# Substitutions in a minibinder against the phosphohistidine phosphatase SixA

Target, SixA from an unclassified Porticoccaceae bacterium: MDLFIIRHGEAVDGYPDSHRKLSGLGKSQVASAGVAHSNIMAEIEVVFSSPYLRATQTADLFLGQLSEKNSLEINRFDDLMPLGDIMSVVSLLQKHHSRVVLLVAHMPILGGLIDYLTGEQGTHLGTASLASLSMDFPARDMATLNWIHDAD

Starting 64-residue minibinder: PDYEERVPDRFRGVARGEQRDDIDRIMRRARTASAEEVSDDLNAVAMKYRDDDVINRFYRENFE

The site has a nonpolar patch around target Met81, Leu83 and Pro108, a basic pocket around Arg7, His8 and Arg20, and an edge running from Gly14 to Asp17. The binder's third helix lies along patch and edge, and its C-terminus reaches the pocket. All structures and binding outcomes here are computed, not measured.

## p.Asn62Asp

Binder Asn62, in helix 4, only grazes target Met107, Pro108 and His124. When aspartate is introduced, the predicted complex is weaker. Asp62 stays as peripheral, and binder Phe63 gains contact with target Leu83, so the contacts don't explain the loss.

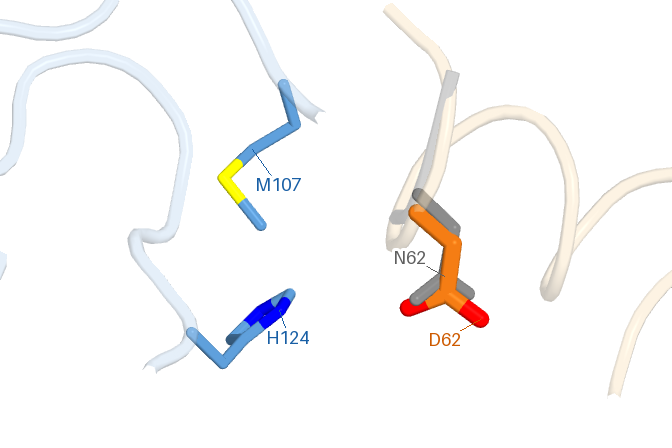
p.Asn62Asp beside target Met107 and His124, with the old side chain gray, the new one orange and target residues blue. Here and below, any dashes link polar atoms that lie close in one sampled model; the text counts only contacts that most of the models share.

## p.Asp40Glu, p.Phe63Lys and p.Glu64Lys

Binder Asp40 contacts target Tyr15 and the Asp17 backbone, while the tail's Phe63 rests on target Pro108 and its Glu64 pairs with target Arg20. Predicted affinity is severely compromised. No reliable pose emerges; the lysines plausibly repel the basic pocket.

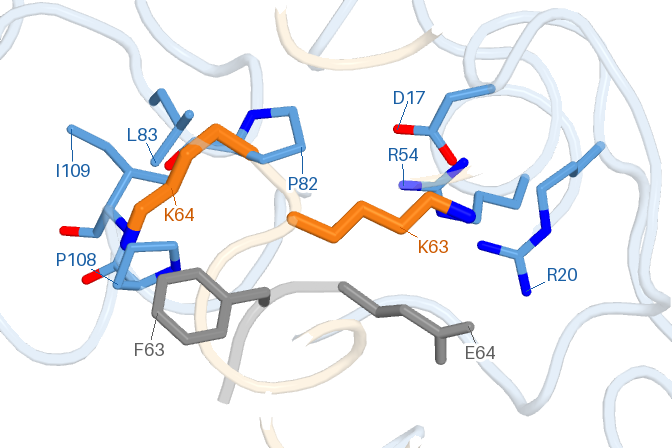
p.Glu64Lys and p.Phe63Lys overlaid on the earlier pose, near target Arg20, Arg54 and Pro108.

## p.Tyr59Arg, p.Arg60Lys and p.Phe63Ser

Binder Tyr59 brushes target Asp17 and Arg20, its neighbour Arg60 hydrogen-bonds through its backbone to target Arg7, and binder Phe63 meets target Pro108. These substitutions yield a far looser predicted binder. Its placement is uncertain, perhaps reflecting lost packing and added positive charge.

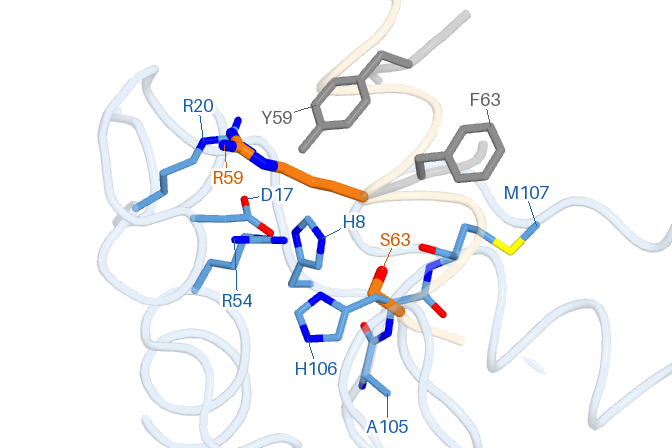
p.Phe63Ser and p.Tyr59Arg overlaid on the earlier pose, near target Asp17, Arg20 and Met107.

## p.Asn43Trp, p.Met47Asn and p.Phe63Leu

In helix 3, binder Asn43 hydrogen-bonds to the backbone of target Gly14, which binder Met47 also touches; binder Phe63 covers target Pro108. With these substitutions, modelled binding appears greatly diminished. There is no dependable pose. Tryptophan may crowd the edge, though its effect isn't isolated.

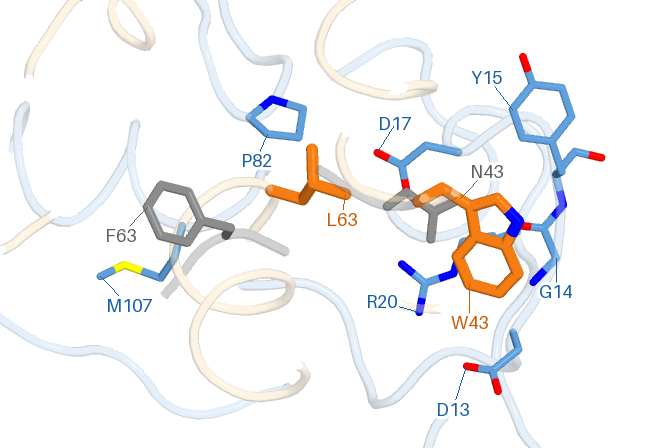
p.Asn43Trp and p.Phe63Leu overlaid on the earlier pose, near target Gly14, Asp17 and Met107.

## p.Arg60Gln

Binder Arg60 holds target Arg7 through its main chain. The binder bearing glutamine is predicted to stick far worse than the best design so far. That bond survives, while binder Glu64 loses its packing against target Arg20, which hardly accounts for so large a drop.

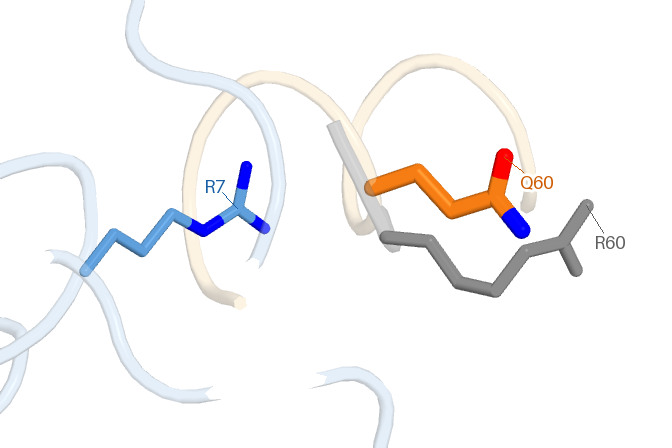
p.Arg60Gln beside target Arg7.

## p.Pro1Tyr, p.Glu36Lys and p.Asp40Tyr

Binder Pro1 makes no lasting contact, whereas binder Glu36 and Asp40 lean on target Met81 and Tyr15, respectively. The variant shows sharply reduced predicted binding. It finds no settled pose, possibly because helix 3 loses acidic side chains and gains bulk.

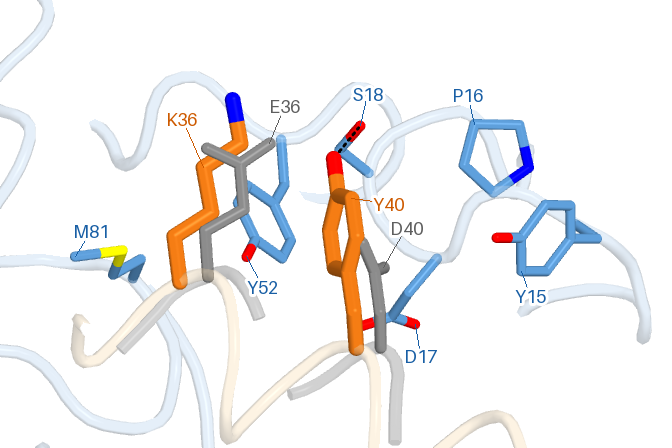
p.Asp40Tyr and p.Glu36Lys near target Tyr15, Asp17 and Met81.

## p.Arg6Lys, p.Glu61Tyr and p.Glu64Asn

Binder Arg6 skims target Leu83, the binder's Glu61 backbone bonds to target His124, and binder Glu64 salt-bridges target Arg20. With these substitutions, the computed complex is weaker. Tyr61 packs and hydrogen-bonds against His124, and Asn64 trades the salt bridge for hydrogen bonds to target Arg20 and Arg54. Losing negative charge near the pocket may contribute.

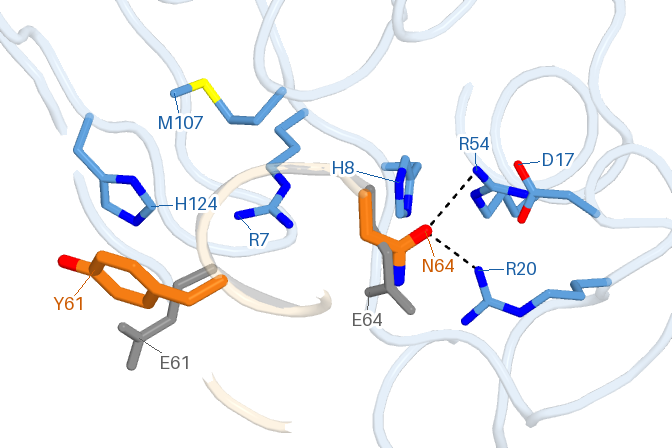
p.Glu64Asn and p.Glu61Tyr near target Arg20, Arg54 and His124.

## p.Arg60Lys, p.Phe63Asp and p.Glu64Asp

Binder Arg60, Phe63 and Glu64 contact target Arg7, Pro108 and the basic pocket, respectively. Expected affinity is badly compromised. The binder cannot be placed reliably. Acidity alone seems insufficient, and Asp63 would put charge against a nonpolar surface.

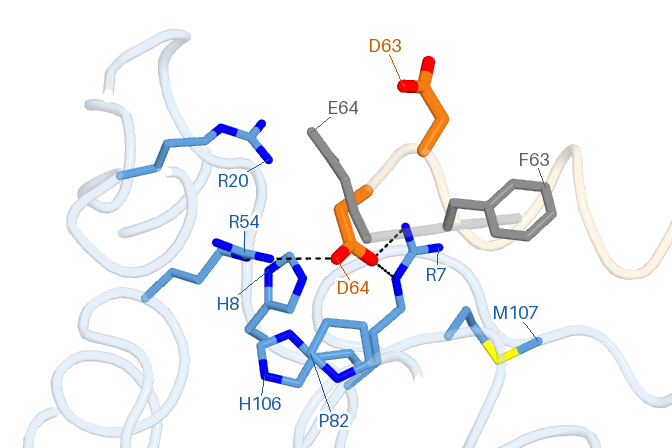
p.Glu64Asp and p.Phe63Asp near target Arg7, Arg20 and Met107.

## p.Glu64Thr

Besides its salt bridge, binder Glu64 makes backbone hydrogen bonds to target Arg7, His8 and Met107. Threonine yields a binder predicted to be about equivalent to the best design so far, and is not kept. The Arg7 and Met107 bonds persist, and Thr64 hydrogen-bonds to target Arg20 and Arg54, suggesting that neutral polar contacts can replace the salt bridge.

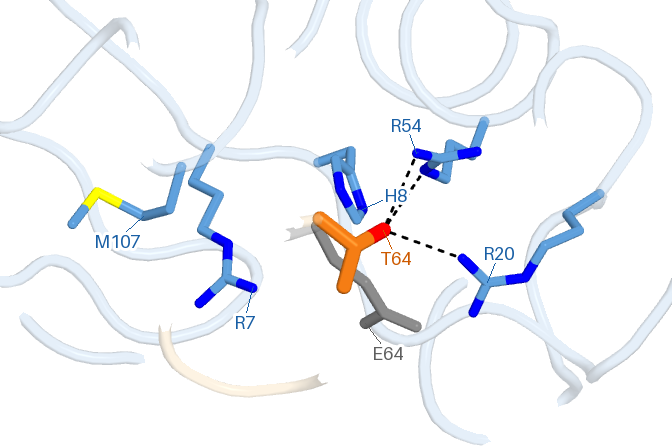
p.Glu64Thr among target Arg7, Arg20, Arg54 and Met107.

## p.Glu4Arg, p.Asn62Asp and p.Phe63Leu

Binder Glu4, in helix 1, has no stable partner, binder Asn62 is peripheral, and binder Phe63 sits on target Pro108. With these substitutions, predicted binding appears enhanced, and all are carried forward.

Asp62 now hydrogen-bonds to target His124, Leu63 only skims the patch, and Arg4 makes no lasting contact. Binder Glu64 shifts its packing from target Arg20 to His8. Since p.Asn62Asp alone is unfavorable, the gain presumably needs one or both companions; the smaller leucine may let the tail reseat.

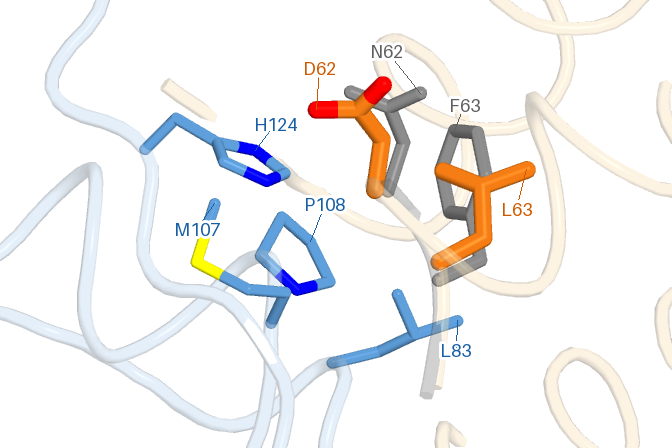
p.Phe63Leu and p.Asn62Asp near target Met107, Pro108 and His124.

## p.Tyr3Glu, p.Ser39Asp and p.Leu42Tyr

Binder Tyr3 nestles among target Leu83, Ile86, Pro108 and Ile109. In the binder's third helix, Ser39 hydrogen-bonds to target Asp17 and Leu42 grazes Leu83. The variant is predicted to stick far worse than the best design so far. No clear pose remains; Glu3 would face a nonpolar surface, and Asp39 a like charge.

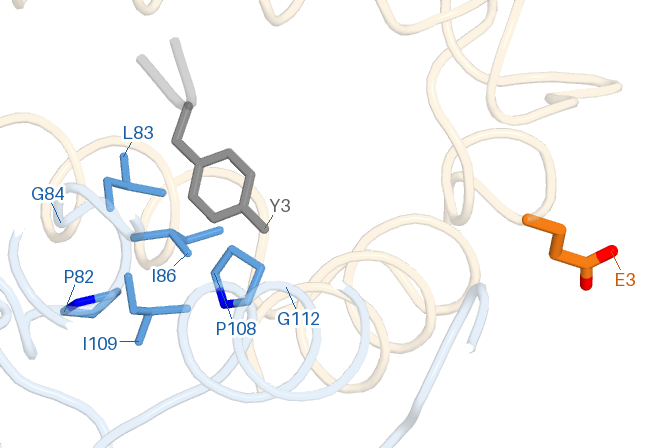
p.Tyr3Glu overlaid on the earlier pose, among target Leu83, Ile86, Pro108 and Ile109.

## p.Arg50Glu

Binder Arg50 lies in a loop with no persistent target contact. The variant shows greatly reduced computed binding. Its pose is unresolved, and interface contacts offer no explanation. Charge reversal beside the binder's own run of aspartates might destabilize the loop.

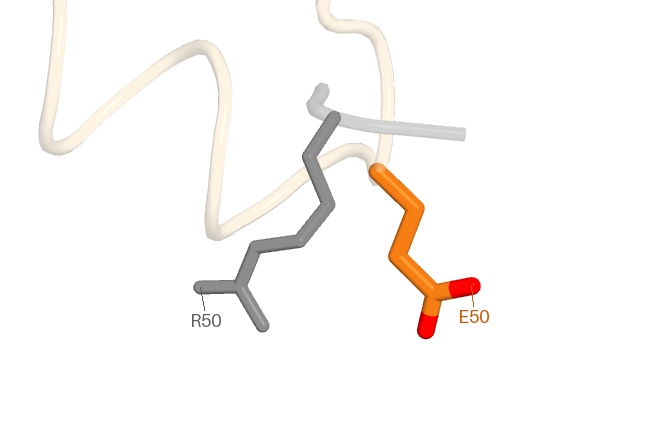
p.Arg50Glu overlaid on the earlier pose, with no target residue close enough to draw.

## p.Asp62Pro

Binder Asp62 hydrogen-bonds to target His124. When proline is introduced, the modelled complex is much weaker. No trustworthy pose is found. Proline cannot make that side-chain bond and probably distorts the end of helix 4.

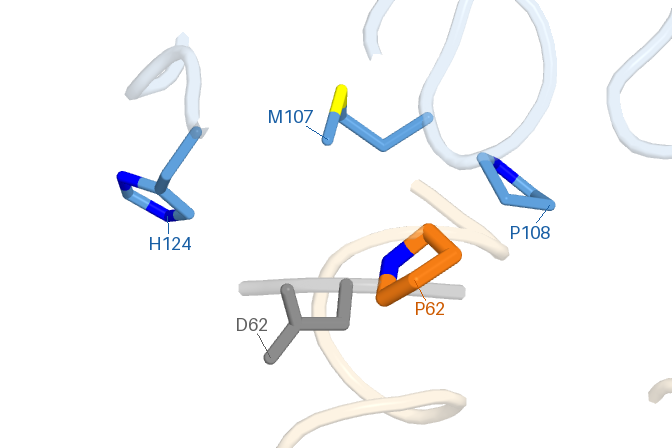
p.Asp62Pro near target Met107, Pro108 and His124.

## p.Pro8Tyr

Binder Pro8, in helix 1, has no regular contact with the target. Predicted affinity is improved, and the tyrosine is carried forward.

Tyr8 lies against target Leu83. Binder Tyr3 gains packing with target Gly112 and a hydrogen bond to the target's Gly84 backbone, while binder Arg4 bonds to the Leu83 backbone. In exchange, binder Val7 leaves Leu83 and binder Glu64 loses its backbone bond to target Arg7. Adding a ring and removing a helical proline may both help seat helix 1.

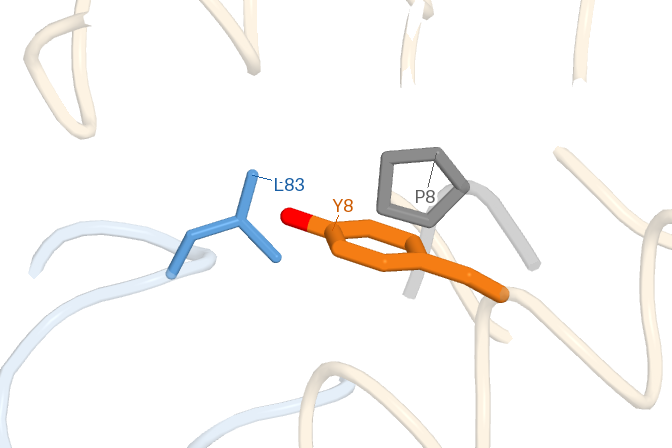
p.Pro8Tyr beside target Leu83.

## p.Ala35Thr

Binder Ala35, in helix 3, touches target Met81 and Leu83. Threonine yields a predicted binder on a par with the best design so far, and alanine stays. Thr35 retains only the Leu83 contact, so slightly more bulk seems tolerable.

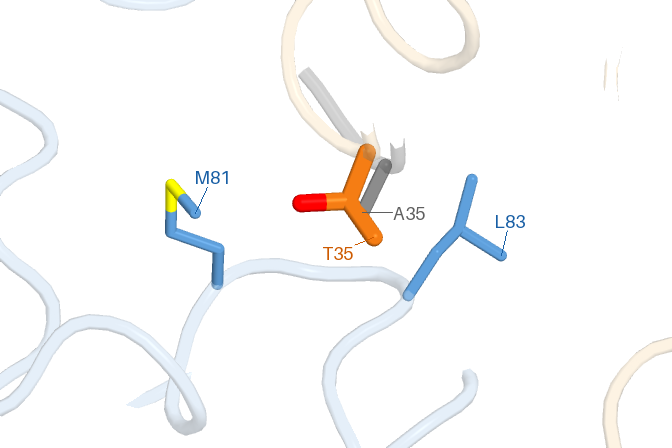
p.Ala35Thr beside target Met81 and Leu83.

## p.Tyr3Met, p.Ser39Asn and p.Asp62Val

Binder Tyr3 covers the nonpolar patch, binder Ser39 hydrogen-bonds to target Asp17 and Tyr52, and binder Asp62 now only brushes the target. With these substitutions, computed binding appears diminished. Asn39 keeps those bonds and Val62 stays marginal. Met3 retains most packing but loses target Gly84 and Gly112, and binder Arg4 and Tyr8 stop packing against target Leu83. A loosened helix 1 is a plausible cause.

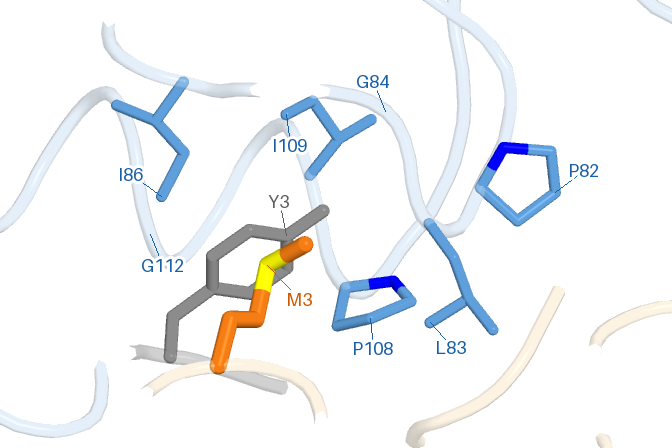
p.Tyr3Met among target Leu83, Gly84, Ile86, Pro108 and Gly112.

## p.Ser39Asp, p.Leu42Val and p.Glu61Leu

Binder Ser39 bonds to target Asp17 and Tyr52, binder Leu42 skims target Leu83, and binder Glu61 bonds to target Arg7 and His124. The variant is expected to stick much worse than the best design so far. It has no convincing pose. Asp39 may repel Asp17, and leucine offers His124 no side-chain hydrogen bond.

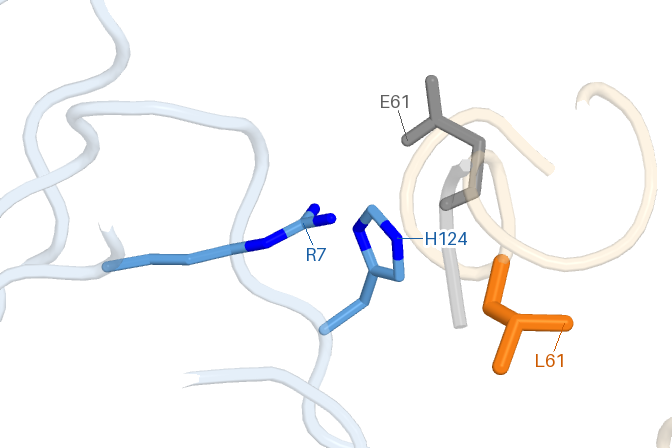
p.Glu61Leu overlaid on the earlier pose, near target Arg7 and His124.

## p.Leu42Pro

Binder Leu42 makes only glancing contact with target Leu83. The variant shows drastically reduced predicted binding. Its placement is undefined, probably because proline disrupts helix 3, which carries much of the interface.

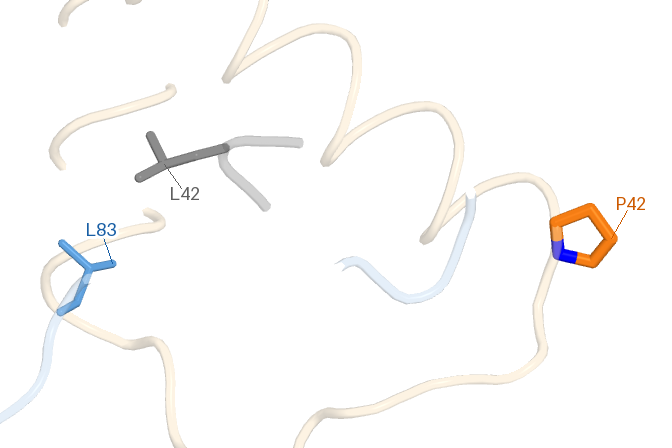
p.Leu42Pro beside target Leu83.

## The final design and what SixA wants

The best design overall carries p.Glu4Arg, p.Pro8Tyr, p.Asn62Asp and p.Phe63Leu: PDYRERVYDRFRGVARGEQRDDIDRIMRRARTASAEEVSDDLNAVAMKYRDDDVINRFYREDLE

It is predicted to bind far better than the starting design, with a confidently modelled interface.

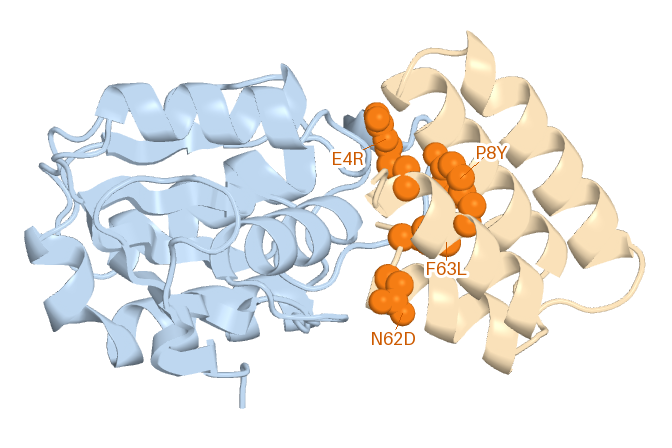
The final complex, with the target pale blue, the binder pale orange and side chains that differ from the start as orange spheres.

The predictions favor aromatic cover for the target's Leu83 patch, supplied by binder Tyr3 and Tyr8 and supported by Arg4, Val38 and a small residue at position 35. Along the target's Gly14 to Asp17 edge, they favor compact hydrogen-bonding side chains, as at binder Ser39, Asp40 and Asn43, although these are only varied in combination.

The target's basic pocket and His124 take backbone hydrogen bonds from binder positions 60, 61 and 64. The favored designs have glutamate at 61, a nonpolar residue at 63 and a polar acceptor at 64, where threonine is predicted to do about as well as glutamate.

The predictions argue against proline at binder positions 42 and 62, and against p.Arg50Glu and p.Arg60Gln, even though neither arginine side chain has an evident target partner. Less directly, the combined variants warn against lysines in the tail, charge on the nonpolar patch and an acid at binder position 39, facing target Asp17.